# Nanobody design against a Halorussus DUF7718 family protein

A tyrosine on a strand of the target, a DUF7718 family protein from Halorussus, lies against several side chains of the starting nanobody's CDR2. The site extends to a second tyrosine in a loop and a helical patch with acidic residues. All structures and binding changes here are computed predictions, not observations.

Target sequence: MPTFNYRYGVGSYRAKEYQIGVRAEPEVYDRESFAVVLFYTRSNGEYVEVAKIDDSEHEEGTVHFDRYYRADGANRKDFDVDVDSLFEAEDLVKDNWRRYARLYEENHEGQD

Starting nanobody: EVQLVESGGGLVQAGGSLRLSCVASGITANIDRMAWYRQPPGNERDWVATIVGTLKSYADSVKGRFTVSRDNAKNTLYLQMNSLEPEDTATYYCWDIRRNIWGQGTLVTVSS

This is the structural model for those sequences.
């Protein structure tokens, strides 16, 4: 599990405890980059990312959404996210976490 | 013009309990996204706990012993600390994440 500036639990879905983690480098209010991650930890300790918004540089743009909850999500970065700040990204994930969890389970059923 | 004031620190023997308070003044909006940090003597600030709305999380080192809570009517954030250990000795700070406001800190000393 990466180190987050802060994290918090958002709830349980199908016996998995989901959390949001926020990291920014070098720090939240003097940042060059950020990520907002929806995740859970498997019983064996494995860290599983379900969705992530971050601003790593890419040809398509800087802010992108990794929608791991889709069947092809591990191989795809979406640049359709309209967020202006770290806190807008956090709110988007927080407001939709259960939907992302449900879709993840539907598209990855039987993987853990 | 928002200010955070921590209180409730002091000297306590190992195994004891303390409740810290963080009173927010000058706020017309609720204290929705808050964290506790601590700074051991001669070290950097370490994340302790986060509360976002009713959602909570804790650093592994304090999980099960510390509880964060909020009283919106009093604009007050609390940290209940039980089963205190000498390693919990630190200055404890509350942080209003969205406003980037830190309190002045309250010192907790845990004697063995």
């Amino acid at each position: 599990m990466p180190t987050f500036n802060y994290r918090y639990g958002v709830g349980s879905y199908r016996a998995k405890e989901y959390q949001i983690g926020v990291r920014a480098e070098p720090e939240v209010y003097d940042r060059e980059s950020f990520a907002v991650v929806l995740f859970y930890t498997r019983s064996n300790g494995e860290y599983v990312e379900v969705a992530k918004i971050d601003d790593s540089e890419h040809e398509e743009g800087t802010v992108h959404f990794d929608r791991y909850y889709r069947a092809d999500g591990a191989n795809r970065k979406d640049f359709d996210v309209d967020v202006d700040s770290l806190f807008e990204a956090e709110d988007l994930v927080k407001d939709n976490w259960r939907r992302y969890a449900r879709l993840y389970e539907e598209n990855h059923e039987g993987q853990d | 013009e928002v200010q955070l004031v921590e209180s409730g620190g002091g000297l306590v023997q190992a195994g004891g309990s303390l409740r810290l308070s963080c009173v927010a003044s000058g706020i017309t909006a609720n204290i929705d996204r808050m964290a506790w940090y601590r700074q051991p003597p001669g070290n950097e600030r370490d994340w302790v706990a986060t509360i976002v709305g009713t959602l909570k999380s804790y650093a592994d080192s304090v999980k099960g012993r510390f509880t964060v809570s909020r009283d919106n009517a009093k604009n007050t954030l609390y940290l209940q600390m039980n089963s205190l250990e000498p390693e919990d000795t630190a200055t404890y700070y509350c942080w209003d994440i969205r406003r980037n406001i830190w309190g002045q800190g309250t010192l907790v000393t845990v004697s063995s």

Numbering is sequential along each chain. Each candidate carries one nanobody mutation and is compared with the template, the best design so far.

## 1. R33K

Per the model, R33K greatly enhances recognition of the target, and it becomes the template. In CDR1, arginine lies against target E90 and forms salt bridges with both E90 and D91. Lysine keeps only the E90 bridge, while binder S57 gains a hydrogen bond to target R7. Its smaller charged tip may fit the acidic patch more easily, though the contacts do not explain so large a gain.

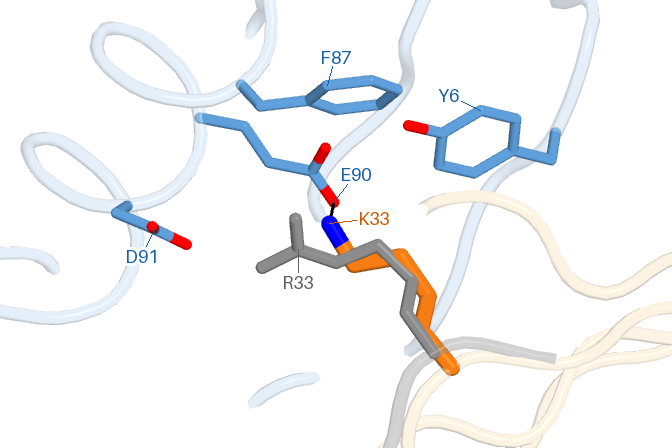
R33K with target Y6, F87, E90 and D91, showing the old side chain in gray, the new one in orange and target residues in blue. Here and below, any dashes link polar atoms that lie close in one sampled model; a bond that most other predictions lack is treated as absent in the text.

## 2. K56Y

The predicted verdict on K56Y is a gain, and it is carried forward. The CDR2 lysine only grazes target Y8 and G9. With tyrosine, the main chains of this residue and G9 form a hydrogen bond, and binder S57 settles against target R7. Tyrosine favors extended conformations, so it may help align the two backbones.

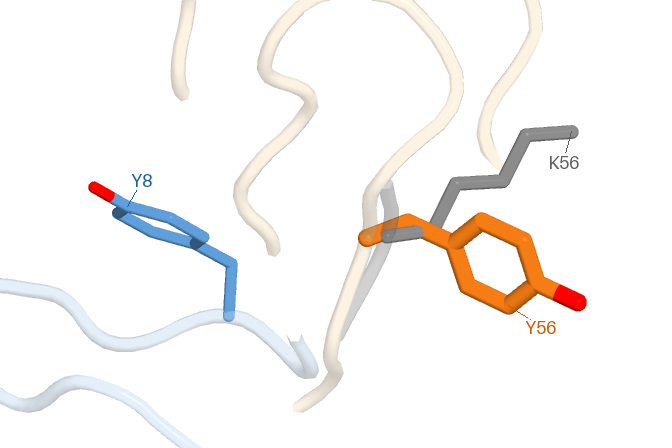
K56Y beside target Y8.

## 3. R99Y

The R99Y variant is expected to bind about as well as the template, which stays unchanged. Either side chain at this CDR3 position merely brushes target Y29, which probably explains the tolerance. Binder K33 gains contact with target Y6, while binder R98 loses its salt bridge to target D91.

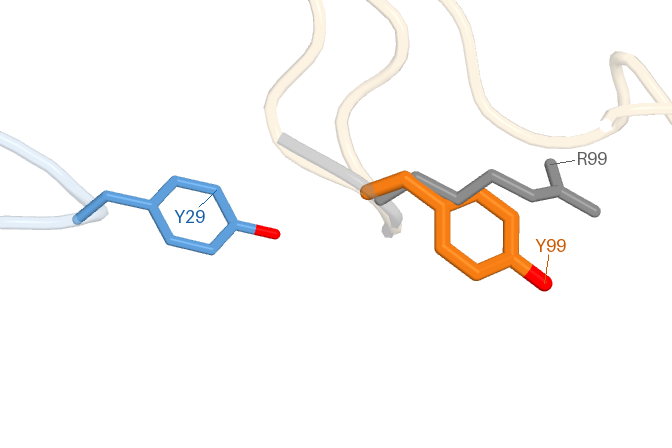
R99Y beside target Y29.

## 4. Y56P

Once Y56P is in the sequence, predicted affinity is lower. The backbone bond to target G9 disappears, and proline finds no lasting contact. Binder T50 also loses its hydrogen bond to target R7, and binder L55 and S57 lose packing on target Y8 and R7, respectively. Proline lacks an amide hydrogen and restricts the backbone, which likely upsets CDR2's alignment.

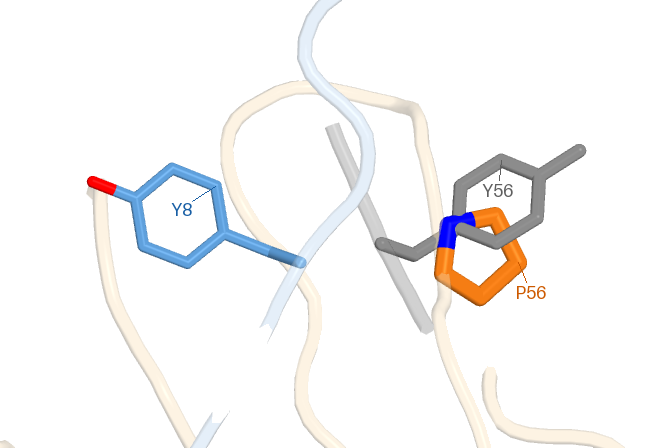
Y56P beside target Y8.

## 5. W95S

The binder bearing W95S is predicted to hold the target far more weakly than the template does. Tryptophan in CDR3 covers target V28 and Y29, whereas serine hardly reaches Y29. Binder Y56 loses its bond to target G9, and binder S57 loses contacts with target R7 and Q19. The large ring probably supplies a nonpolar surface that serine cannot replace.

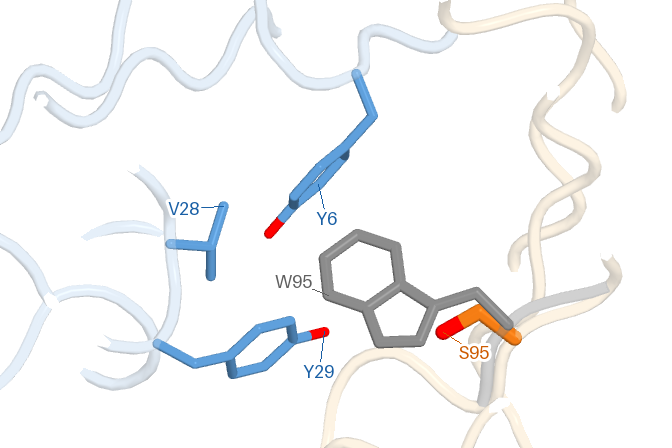
W95S with target Y6, V28 and Y29.

## 6. N100F

The calculation places N100F far below the template. Both asparagine and phenylalanine at this CDR3 position rest against target Y29. The losses appear in CDR2, where Y56 gives up its bond to target G9 and S57 its bond and packing with target R7. The local contacts do not explain the drop.

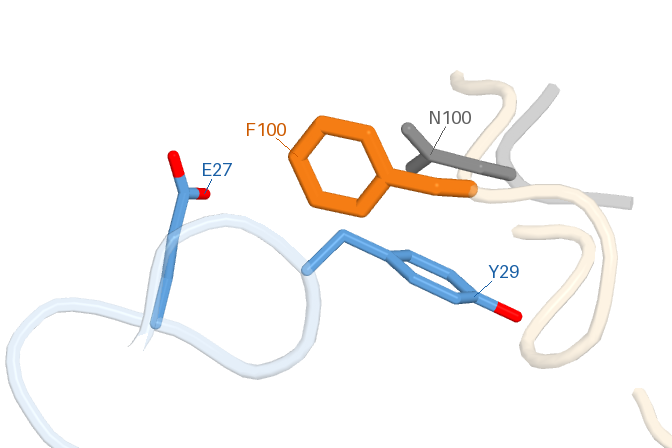
N100F with target E27 and Y29.

## 7. T50M

Per the model, T50M severely impairs recognition. The CDR2 threonine lies against target Y6 and Y8 and hydrogen-bonds to the backbone of R7. Methionine keeps the packing but has no hydroxyl for that bond. Binder W47, Y56 and S57 each lose a contact with the same strand, suggesting that the longer side chain crowds it.

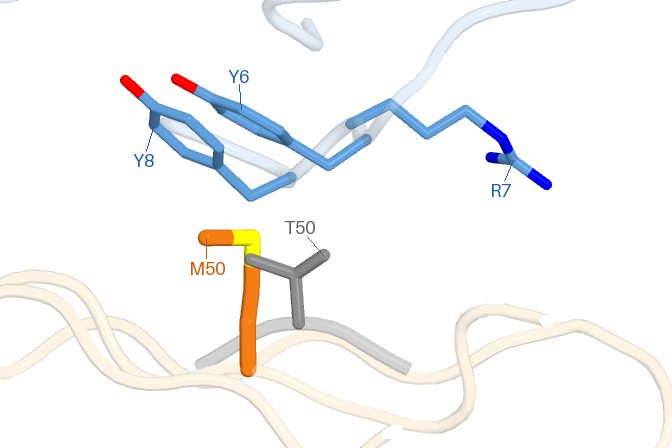
T50M with target Y6, R7 and Y8.

## 8. S57A

For S57A the computed verdict is a gain, and it joins the template. The CDR2 serine hydrogen-bonds to target R7 and Q19 and sits against R7 and Y8. Alanine keeps only the packing. Those bonds may not repay the cost of taking a hydroxyl out of water, and a methyl group avoids that cost.

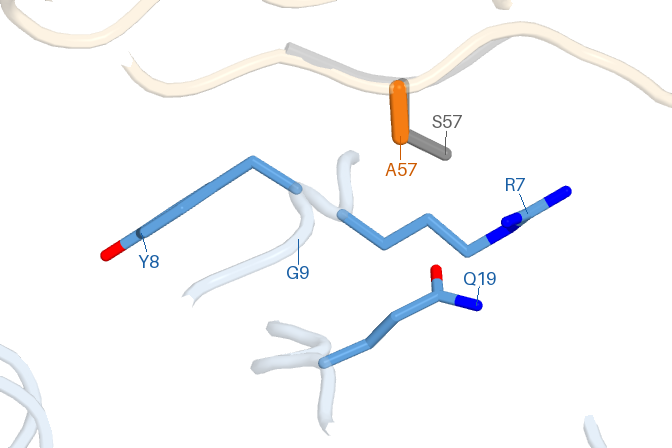
S57A with target R7, Y8, G9 and Q19.

## 9. I97E

The I97E variant is expected to bind much worse. Isoleucine in CDR3 contacts target Y6 and F87, and its backbone bonds to Y29. Glutamate keeps only F87 and brings a negative charge close to target E90. Binder K33, Y37 and V52 gain contacts, but Y37, W47 and T50 lose theirs with target N5 or R7. Charge repulsion and burial of a carboxylate are likely causes.

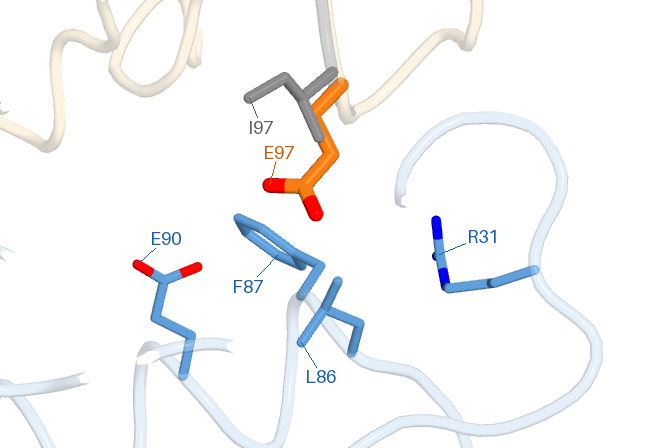
I97E with target R31, L86, F87 and E90, with the old binder laid onto the new pose.

## 10. I97V

With I97V in the sequence, predicted affinity is essentially unchanged, and the template keeps isoleucine. Valine preserves the packing on target Y6 and F87 and the backbone bond to Y29, while binder L55 gains contact with target K94. A slightly shorter branched, nonpolar side chain seems sufficient.

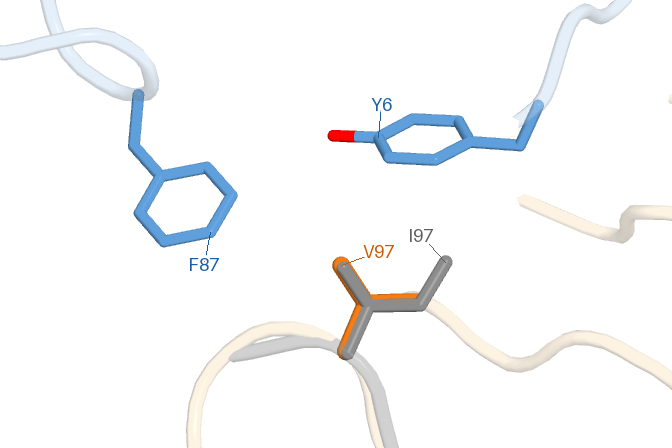
I97V with target Y6 and F87.

## 11. I97P

In the model, the binder bearing I97P holds the target less well than the template does. Proline still meets target Y6 but loses F87 and the backbone bond to Y29. Together with the valine result, this suggests that the position needs suitable shape and backbone bonding as well as nonpolar character.

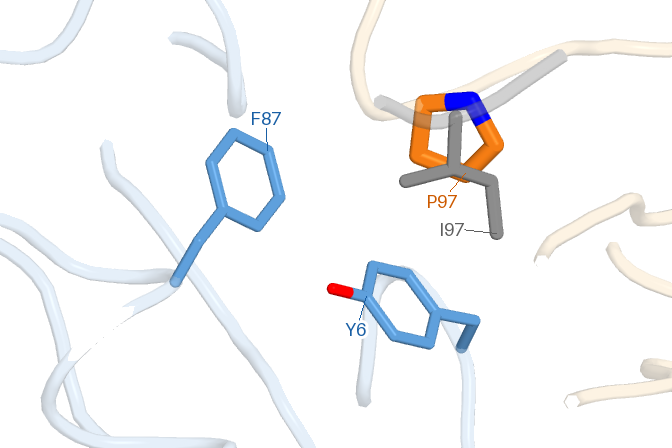
I97P with target Y6 and F87.

## 12. N100V

The prediction puts N100V far below the template. Valine, like asparagine, touches target Y29, but binder W95 loses its packing on that residue, and binder I97 and R98 lose their backbone bonds to it. Since both nonpolar replacements fare badly, asparagine may help maintain the shape of CDR3.

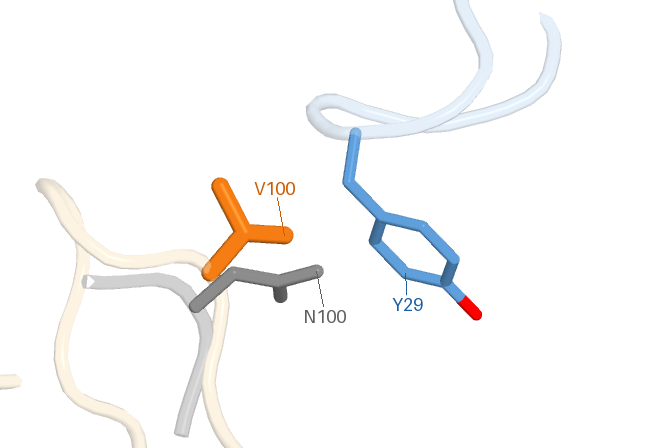
N100V beside target Y29.

## 13. T50N

Per the model, T50N strongly impairs recognition. Asparagine retains the hydrogen bond to the target R7 backbone but lies against Y6 instead of Y8. Binder W47, L55 and Y56 lose contacts with target Y6, V10 and G9, respectively. The hydrogen bond alone is apparently not enough, and threonine's compact shape probably matters too.

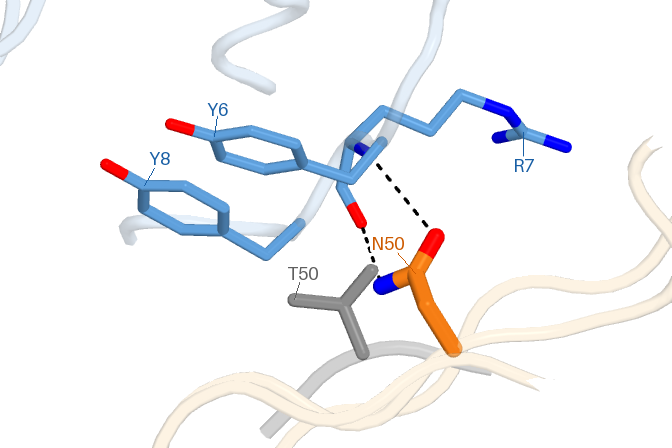
T50N with target Y6, R7 and Y8.

## 14. L55Y

The computed verdict on L55Y is neutral, so the template keeps leucine. That CDR2 side chain rests on target Y8 and V10. Tyrosine keeps both contacts and adds G9 and K94. There seems to be room for a ring, but the wider contact brings no clear benefit.

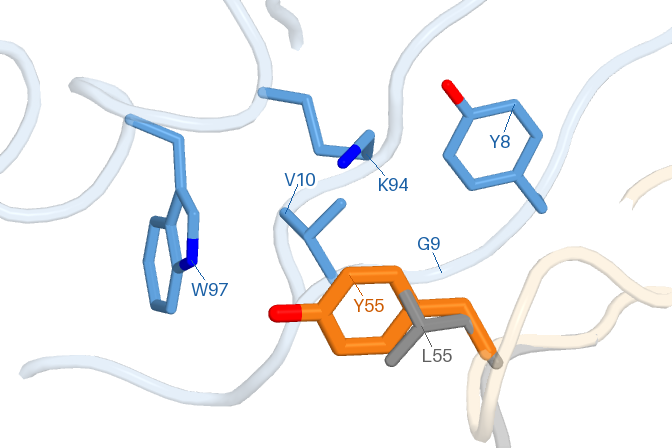
L55Y with target Y8, G9, V10, K94 and W97.

## 15. T50Y

The T50Y variant is expected to bind far worse. The binder shifts, and tyrosine trades threonine's contacts with target R7 and Y8 for packing on N5, Y6 and V28 and a bond to the V28 backbone. Binder Y37 and W102 find new contacts at target E27 and Y29, but Y37, W47 and Y56 lose theirs along the strand. The ring is probably too bulky for the original fit.

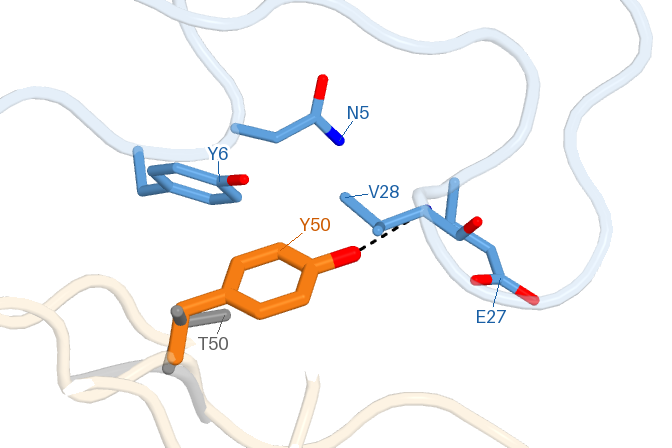
T50Y with target N5, Y6, E27 and V28, with the old binder laid onto the new pose.

## 16. L55I

Once L55I is in the sequence, predicted affinity is much lower. Isoleucine touches target G9 in place of leucine's Y8 and V10. Binder Y56 loses its bond to G9, and binder K63 approaches the like-charged target R7. Branching next to the backbone, which neither leucine nor tyrosine has, may prevent the proper fit.

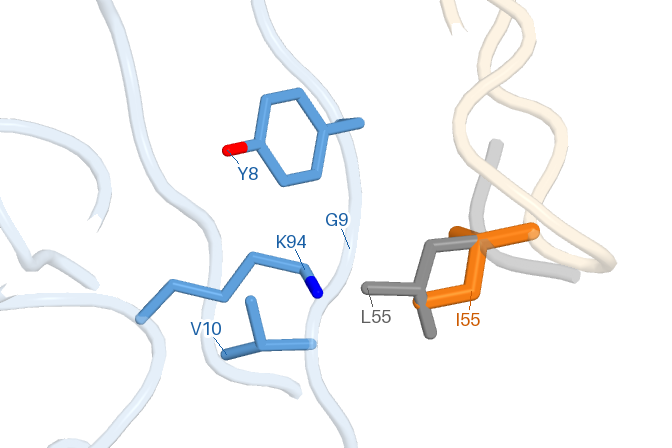
L55I with target Y8, G9, V10 and K94.

## The resulting design

The best design is candidate 8, which combines R33K/K56Y/S57A. It is predicted to bind far better than the starting nanobody, and its modelled interface is confident.

Final sequence: EVQLVESGGGLVQAGGSLRLSCVASGITANIDKMAWYRQPPGNERDWVATIVGTLYAYADSVKGRFTVSRDNAKNTLYLQMNSLEPEDTATYYCWDIRRNIWGQGTLVTVSS

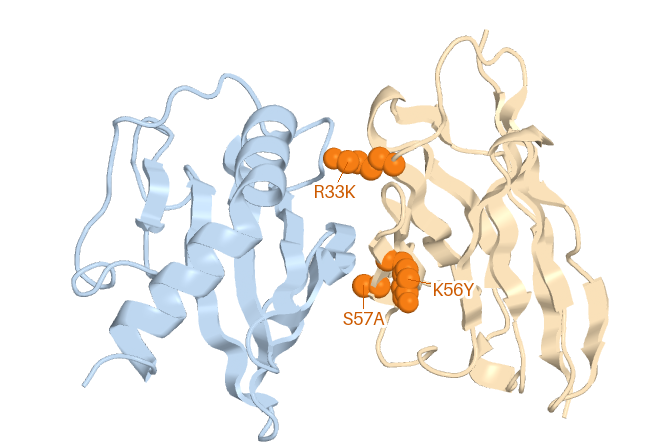
The whole final complex, with the target in pale blue, the binder in pale orange and the side chains that differ from the start as orange spheres.

## What this target wants

Along the target's N5 to V10 strand, the predictions favor backbone hydrogen bonds from binder Y37, T50, Y56 and Y58, supported by packing from W47, V52 and L55 and a salt bridge from D60 to target R7. They favor threonine at 50, leucine or tyrosine at 55, tyrosine at 56 and alanine at 57.

At the target's V28/Y29 loop and nearby F87, they favor binder tryptophan at 95, isoleucine or valine at 97 and asparagine at 100. Binder R98 bonds to Y29 through its backbone and pairs with target D91, while position 99 tolerates tyrosine. Opposite target E90, lysine at 33 is preferred to arginine.

The predictions disfavor larger side chains at 50, isoleucine at 55, proline at 56 or 97, serine at 95, an acid at 97 and nonpolar replacements at 100. Preserving the fit along the strand and around target Y29 appears to matter more than adding contacts.